Mutations in a nanobody directed at the MPN domain of Mhun_2739

The target is the MPN domain of the UPF0758 protein Mhun_2739 from Methanospirillum hungatei JF-1.

Target sequence: RITEPDHILKISEVTDLSGKSQEHFLVTTLNGASEVICTRTITMGLLNHSLVHPREVFADAITDRAAAIICIHNHPSGNPEPSSEDITVTRQLSEAGKILGISLLDHLIYTKGKVTSLRSLGYL

Starting nanobody, numbered sequentially along the chain: QLQLVESGGGLVQAGGSMRLSCAASRNIEKDFVGWHRQAPGKQRELVAKIISDTTNYADSVKGRFTISRDNTKNTVYLQMNSLKVEDTAVYYCAAVAQKDAKGYWGQGTQVTVSS

In silico complex, binder last:
Amino acid sequence: RITEPDHILKISEVTDLSGKSQEHFLVTTLNGASEVICTRTITMGLLNHSLVHPREVFADAITDRAAAIICIHNHPSGNPEPSSEDITVTRQLSEAGKILGISLLDHLIYTKGKVTSLRSLGYL
Amino acid sequence: QLQLVESGGGLVQAGGSMRLSCAASRNIEKDFVGWHRQAPGKQRELVAKIISDTTNYADSVKGRFTISRDNTKNTVYLQMNSLKVEDTAVYYCAAVAQKDAKGYWGQGTQVTVSS
Repeated sequence: RITEPDHILKISEVTDLSGKSQEHFLVTTLNGASEVICTRTITMGLLNHSLVHPREVFADAITDRAAAIICIHNHPSGNPEPSSEDITVTRQLSEAGKILGISLLDHLIYTKGKVTSLRSLGYL
Repeated sequence: QLQLVESGGGLVQAGGSMRLSCAASRNIEKDFVGWHRQAPGKQRELVAKIISDTTNYADSVKGRFTISRDNTKNTVYLQMNSLKVEDTAVYYCAAVAQKDAKGYWGQGTQVTVSS
């Protein structure tokens, strides 16, 4: 069950990001009780809003009948700050989630075993 | 670029029926389309959505509302039956466009259900 940002550190796909030299974008789908249904890798490499489409992010959420999603990506550099592209993608996915009735609860940046929450920073 | 225009709203008595239309400026067969509503003093809520041939409804409208699509007219409909006073709201058509990955909203149409 995921109720706080650092709870995602219990997910093996997220902790596996420590060994990655490129950015990976993951989507965790959640049921109505905030329990993880599945965590999947959507893209690898540099993120921007033209490479992360709502259809690709939400397709598995629709299949899973998820109530919500959490997006996670790593910064291999160790820099915990979101880029302008991270913020743009987050706002785009938040709007799509509102339209689809599948809430984007947070977008998390993973660096060196730590998690930075874009919701906590006010970007959601 | 996608434009959505709602029509069909108005005043109706409780127990009545009404059909809303959402005309799109282009084919939306592959887009994600939904109807939302916002009652006075309430947050906007999704009431119905259609993705390809799959439909989904909020519990408050199941069995009373039906979403449908006519791809030859680029139009999505919301058939509302057995209307209740609590269905009074501004109804918005919304879509997530597959090609540009953006959300689009119509301007809304008022539905008022009188007792």

All structures and effects here are predicted rather than measured, each effect by comparing how modelled interfaces score.

The first design carries Q98->D in the binder's CDR3, and predicted affinity rises sharply. Q98 merely rests against target R55, whereas D98 forms a salt bridge with it and also makes a backbone hydrogen bond to target H53. Giving the positive arginine a negative partner probably accounts for much of the gain. This design becomes the baseline.

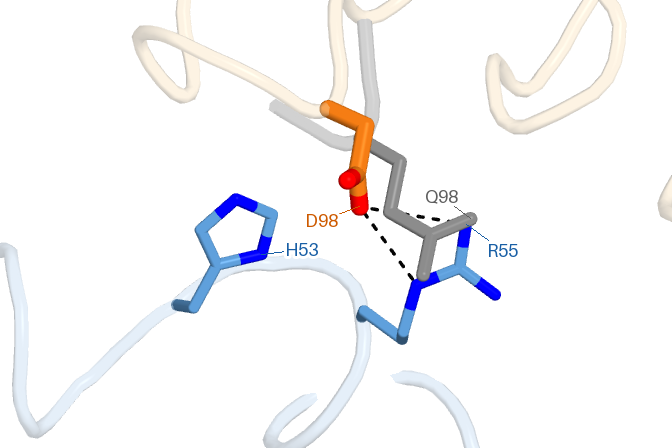
Q98->D beside target H53 and R55, with the old side chain gray, the new one orange and target residues blue. The close-ups each come from a single predicted structure, whose polar contacts are dashed; the description keeps to bonds found in a majority of the models.

K30->P + F32->D, both in CDR1, is predicted to be severely damaging. In the baseline, K30 only grazes target R55, while F32 lies against R55 and L100. The variant has no reliable modelled placement. Aspartate is a poor substitute for a ring beside leucine, and proline may distort the loop, but the two effects cannot be separated.

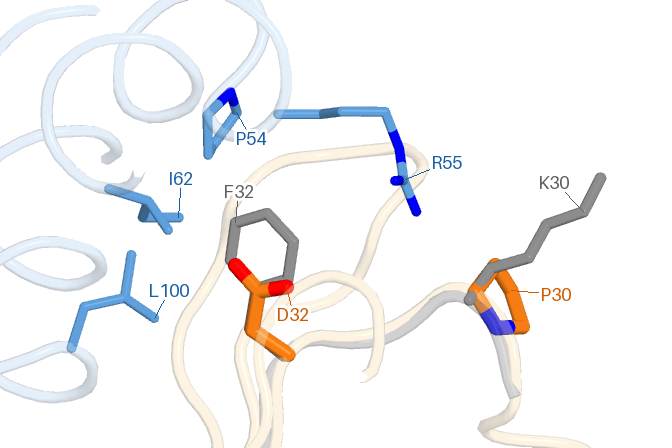
K30->P + F32->D, overlaid on the earlier pose, with target P54, R55, I62 and L100.

With D98->K, predicted affinity falls steeply. The salt bridge to target R55 and the hydrogen bond to H53 disappear, and the lysine hardly reaches R55. Binder V96 also shifts from target P54 to L100. The order of aspartate, then glutamine, then lysine fits a preference for negative charge near the arginine.

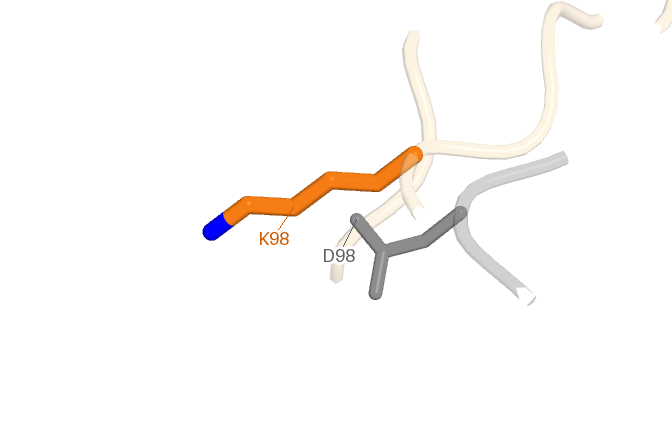
D98->K, with the old binder laid onto the new pose.

A97->N in CDR3 is far inferior by the score. A97 brushes target H53, and N97 brushes P54 instead. Elsewhere, binder K99 gains a backbone hydrogen bond to target H53, and binder A101 meets target Q92. These contacts suggest a shifted loop but do not explain the loss.

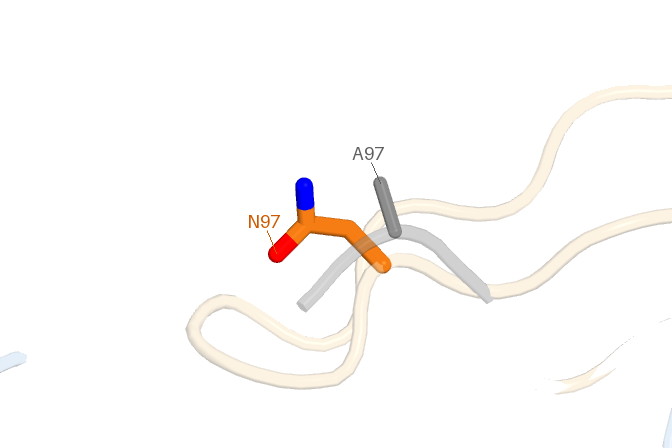
A close view of A97->N.

The pair K30->Y + D98->F is expected to reduce affinity greatly, and the complex cannot be modelled with confidence. Phenylalanine cannot reproduce the salt bridge from D98 to target R55. That is a plausible cause, although replacing K30, a marginal neighbor of the same arginine, may contribute.

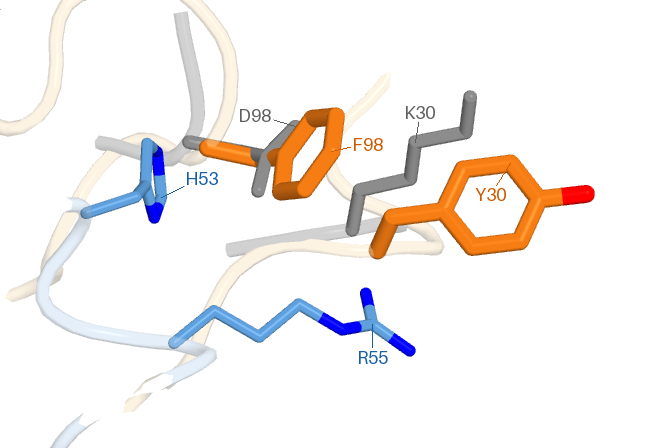
K30->Y + D98->F with target H53 and R55.

For V96->I + A101->S in CDR3, predicted affinity is much lower. In the baseline, binder V96 sits against a nonpolar patch formed by target P54, A96 and I99, and binder A101 also touches P54. No dependable pose emerges for the variant. The extra carbon of isoleucine may crowd the patch, or the serine hydroxyl may suit the proline poorly.

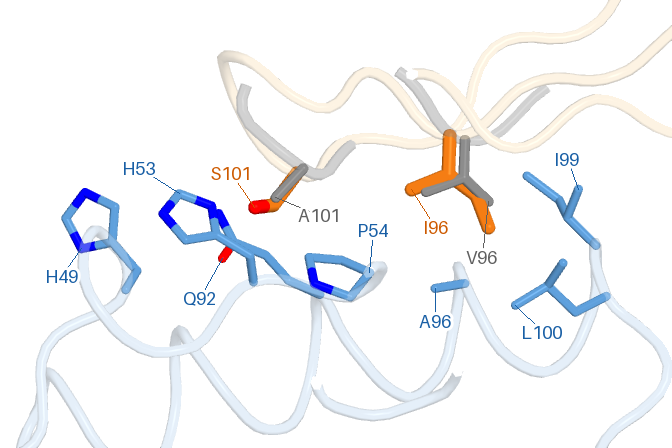
V96->I + A101->S among target residues including P54, A96 and I99.

V96->S alone is predicted to be highly damaging and leaves the binder's placement uncertain. Serine is smaller and more polar than valine, so it presumably cannot cover target P54, A96 and I99 as the two methyl groups do. Burying a hydroxyl without a partner is also costly.

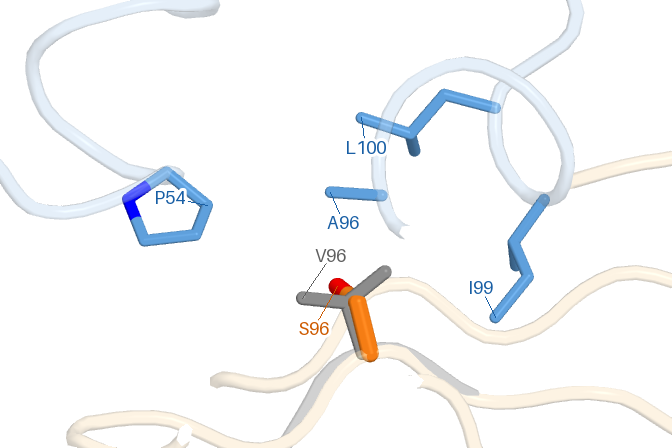
V96->S, overlaid on the earlier pose, with target P54, A96, I99 and L100.

V96->M makes predicted affinity fall a long way, again without a trustworthy pose. Methionine is nonpolar like valine, but longer and more flexible. Hydrophobicity alone therefore seems insufficient at this patch, where the side chain must also have a suitable shape.

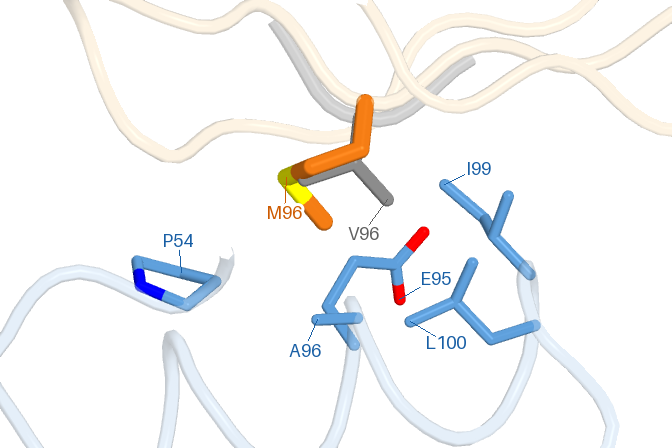
V96->M with target P54, E95, A96, I99 and L100.

S52->D + A97->S is expected to enhance affinity. S52, in CDR2, has no consistent contact with the target, but D52 forms a salt bridge with target R55, joining binder D98. An arginine's broad guanidinium group can engage more than one carboxylate. S97 only skims target H53, as A97 does, so the new bridge is the likelier explanation, though neither mutation is tested alone. Both join Q98->D in the baseline.

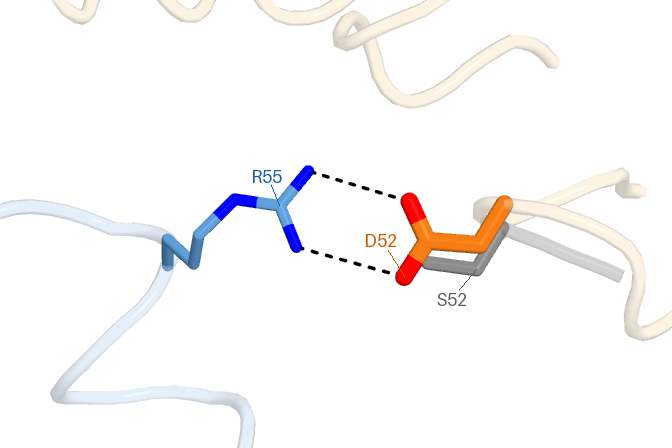
S52->D beside target R55.

Against this baseline, V96->E + A101->P is greatly inferior by the score, and its position on the target is unresolved. Glutamate would bring a charge to the nonpolar patch that valine covers. Proline replaces the alanine lying on target P54 and may also constrain CDR3 unfavorably.

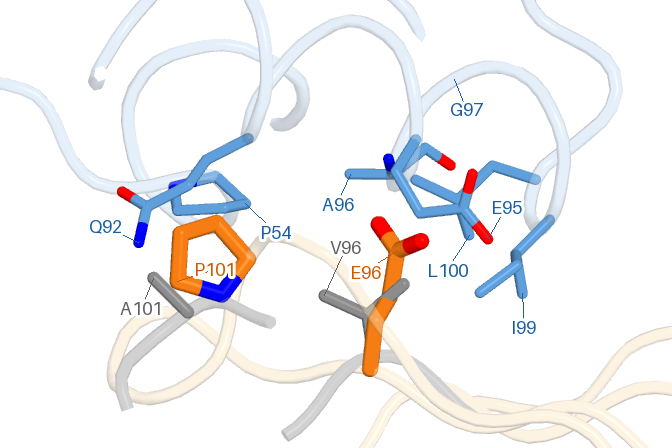
V96->E + A101->P, overlaid on the earlier pose, with target residues including P54, A96 and I99.

When F32->I + G103->S is introduced, predicted affinity falls sharply and no convincing complex is found. Branched isoleucine may fit less well than the flat ring of F32 against target R55 and L100. Binder G103 lies at the edge of contact with target E95 and I99, where adding a side chain could crowd the interface or alter the backbone.

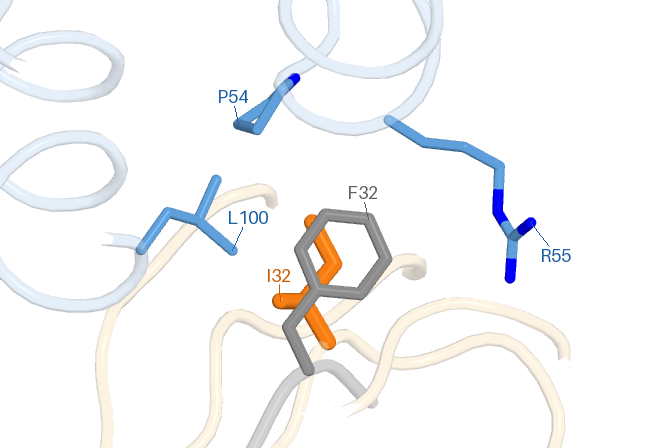
F32->I with target P54, R55 and L100.

I51->A + V96->M gives far lower predicted affinity. I51, in CDR2, leans on target I62 and L100, whereas the short A51 scarcely reaches I62. M96 keeps target P54 and A96 but loses I99. Binder F32 and T54 pick up contact with target I62, apparently without compensating. Because V96->M is already very unfavorable alone on the earlier baseline, the cost of I51->A remains unknown.

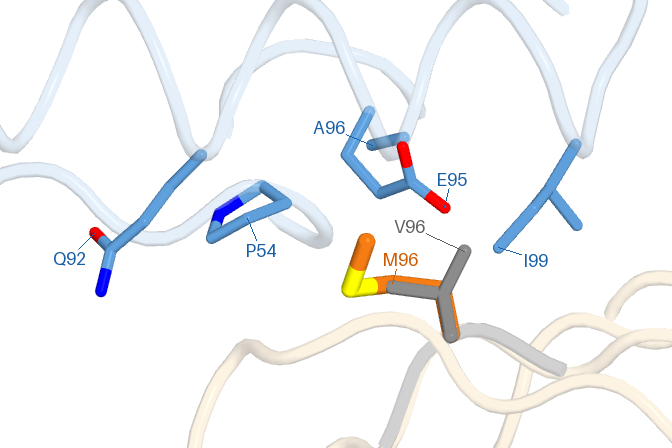
V96->M with target P54, Q92, E95, A96 and I99.

The combination A94->Y + A101->W is predicted to be very damaging. These CDR3 alanines sit directly against target I99 and P54, respectively. Where a methyl group already reaches the target, a large aromatic ring may have no room, although the variant's pose is too uncertain to show this.

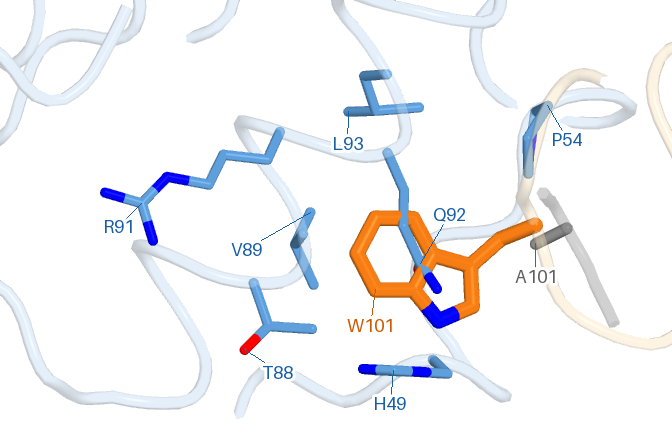
A101->W, overlaid on the earlier pose, with target residues including P54, V89 and Q92.

With F32->L, predicted affinity is lower. Leucine retains the contacts with target R55 and L100 and adds P54, but the surrounding interface loosens. Binder I51 leaves target L100, D98 loses its salt bridge to target R55, and framework W105 loses its hydrogen bond to target E95. The phenylalanine ring may help hold the binder at the angle these interactions need.

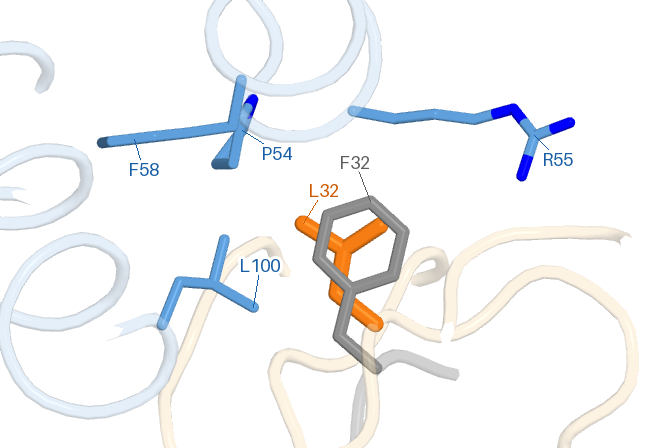
F32->L with target P54, R55, F58 and L100.

I51->V + A94->Y is expected to reduce affinity severely, and the binder finds no well-defined position. Valine trims the side chain that reaches target I62 and L100, while tyrosine adds bulk at target I99. Both designs containing A94->Y fare badly, which suggests crowding, but neither isolates it.

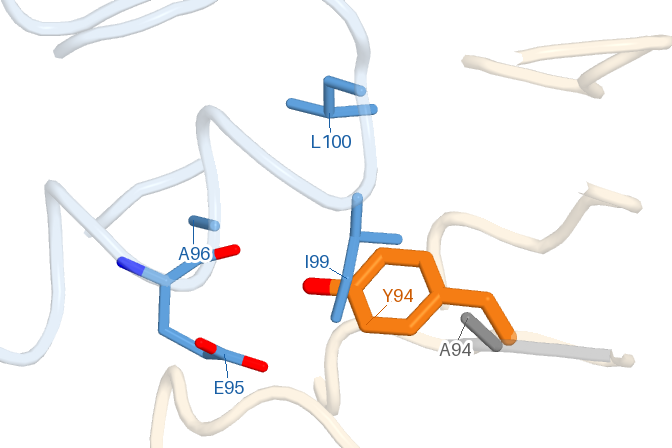
A94->Y, overlaid on the earlier pose, with target E95, A96, I99 and L100.

For D52->M + A95->R, predicted affinity falls far below the baseline, with no reliable pose to inspect. Methionine removes the charge that pairs with target R55. Arginine puts a long, charged side chain where binder A95 lightly touches target I99. Either change could be responsible.

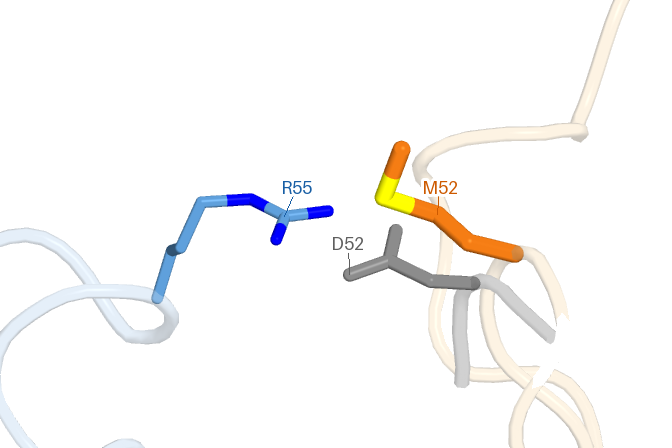
D52->M, overlaid on the earlier pose, with target R55.

V96->L is inferior by the score. Leucine keeps target A96 and reaches L100 but gives up P54 and I99. Binder F32 moves from target R55 to I99, binder I51 loses target I62 and L100, and binder L46 meets target G101. One added carbon appears to shift the whole interface, consistent with a site that fits valine closely.

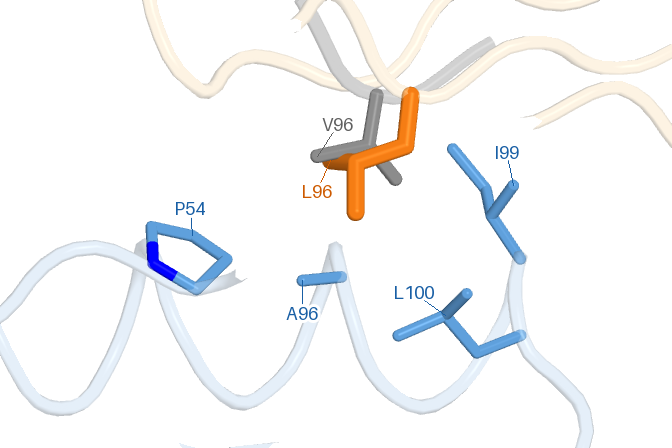
V96->L with target P54, A96, I99 and L100.

A101->Y is predicted to be damaging. Tyrosine preserves the alanine's contact with target P54 and adds one with H53, so the contacts offer no clear reason. Touching more of the target does not necessarily improve a design.

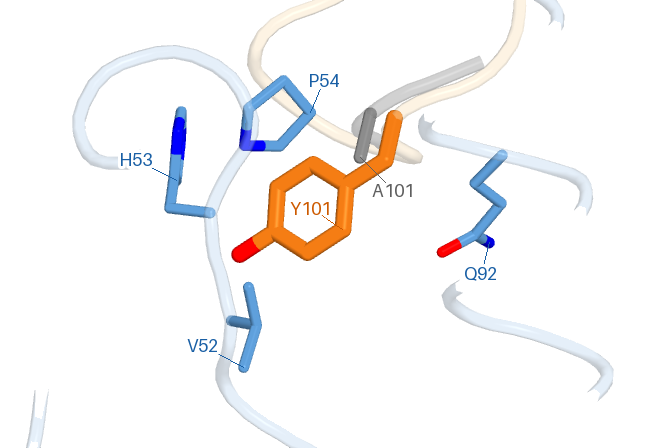
A101->Y with target V52, H53, P54 and Q92.

The best design overall carries S52->D + A97->S + Q98->D. Its predicted affinity is much higher than that of the starting nanobody, and its interface is modelled with moderate confidence.

Final sequence: QLQLVESGGGLVQAGGSMRLSCAASRNIEKDFVGWHRQAPGKQRELVAKIIDDTTNYADSVKGRFTISRDNTKNTVYLQMNSLKVEDTAVYYCAAVSDKDAKGYWGQGTQVTVSS

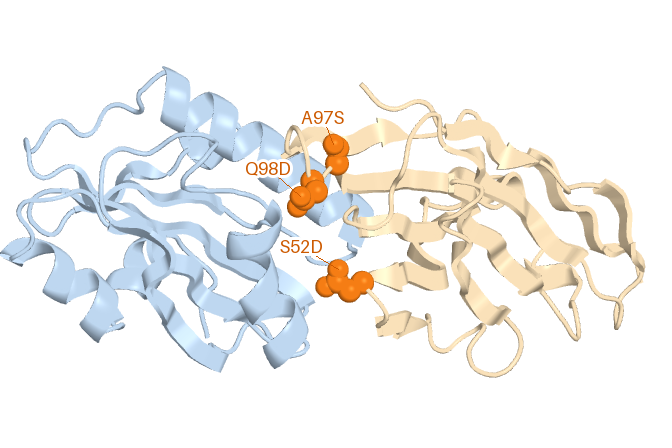
The final complex, with the target pale blue, the binder pale orange and side chains that differ from the start as orange spheres.

The predictions favor a binder that surrounds target R55 with negative charge. Aspartate at binder position 98 has the clearest support, and a second aspartate at 52 is favored in combination with S97. Phenylalanine at binder position 32 spans target R55 and L100, and is preferred even to leucine.

On the target's nonpolar surface, the predictions favor a close fit: binder V96 against target P54, A96 and I99, small alanines at binder positions 94 and 101, and binder I51 against target I62 and L100. Hydrogen bonds from binder H36 and K49 to the backbone of target I99 and L100, and from binder W105 to target E95, complete the modelled interface, although those positions are never varied. The changes to avoid are a positive charge at binder position 98, a longer or polar side chain at 96, asparagine at 97, loss of the ring at 32, and bulky aromatics at 101 and probably 94.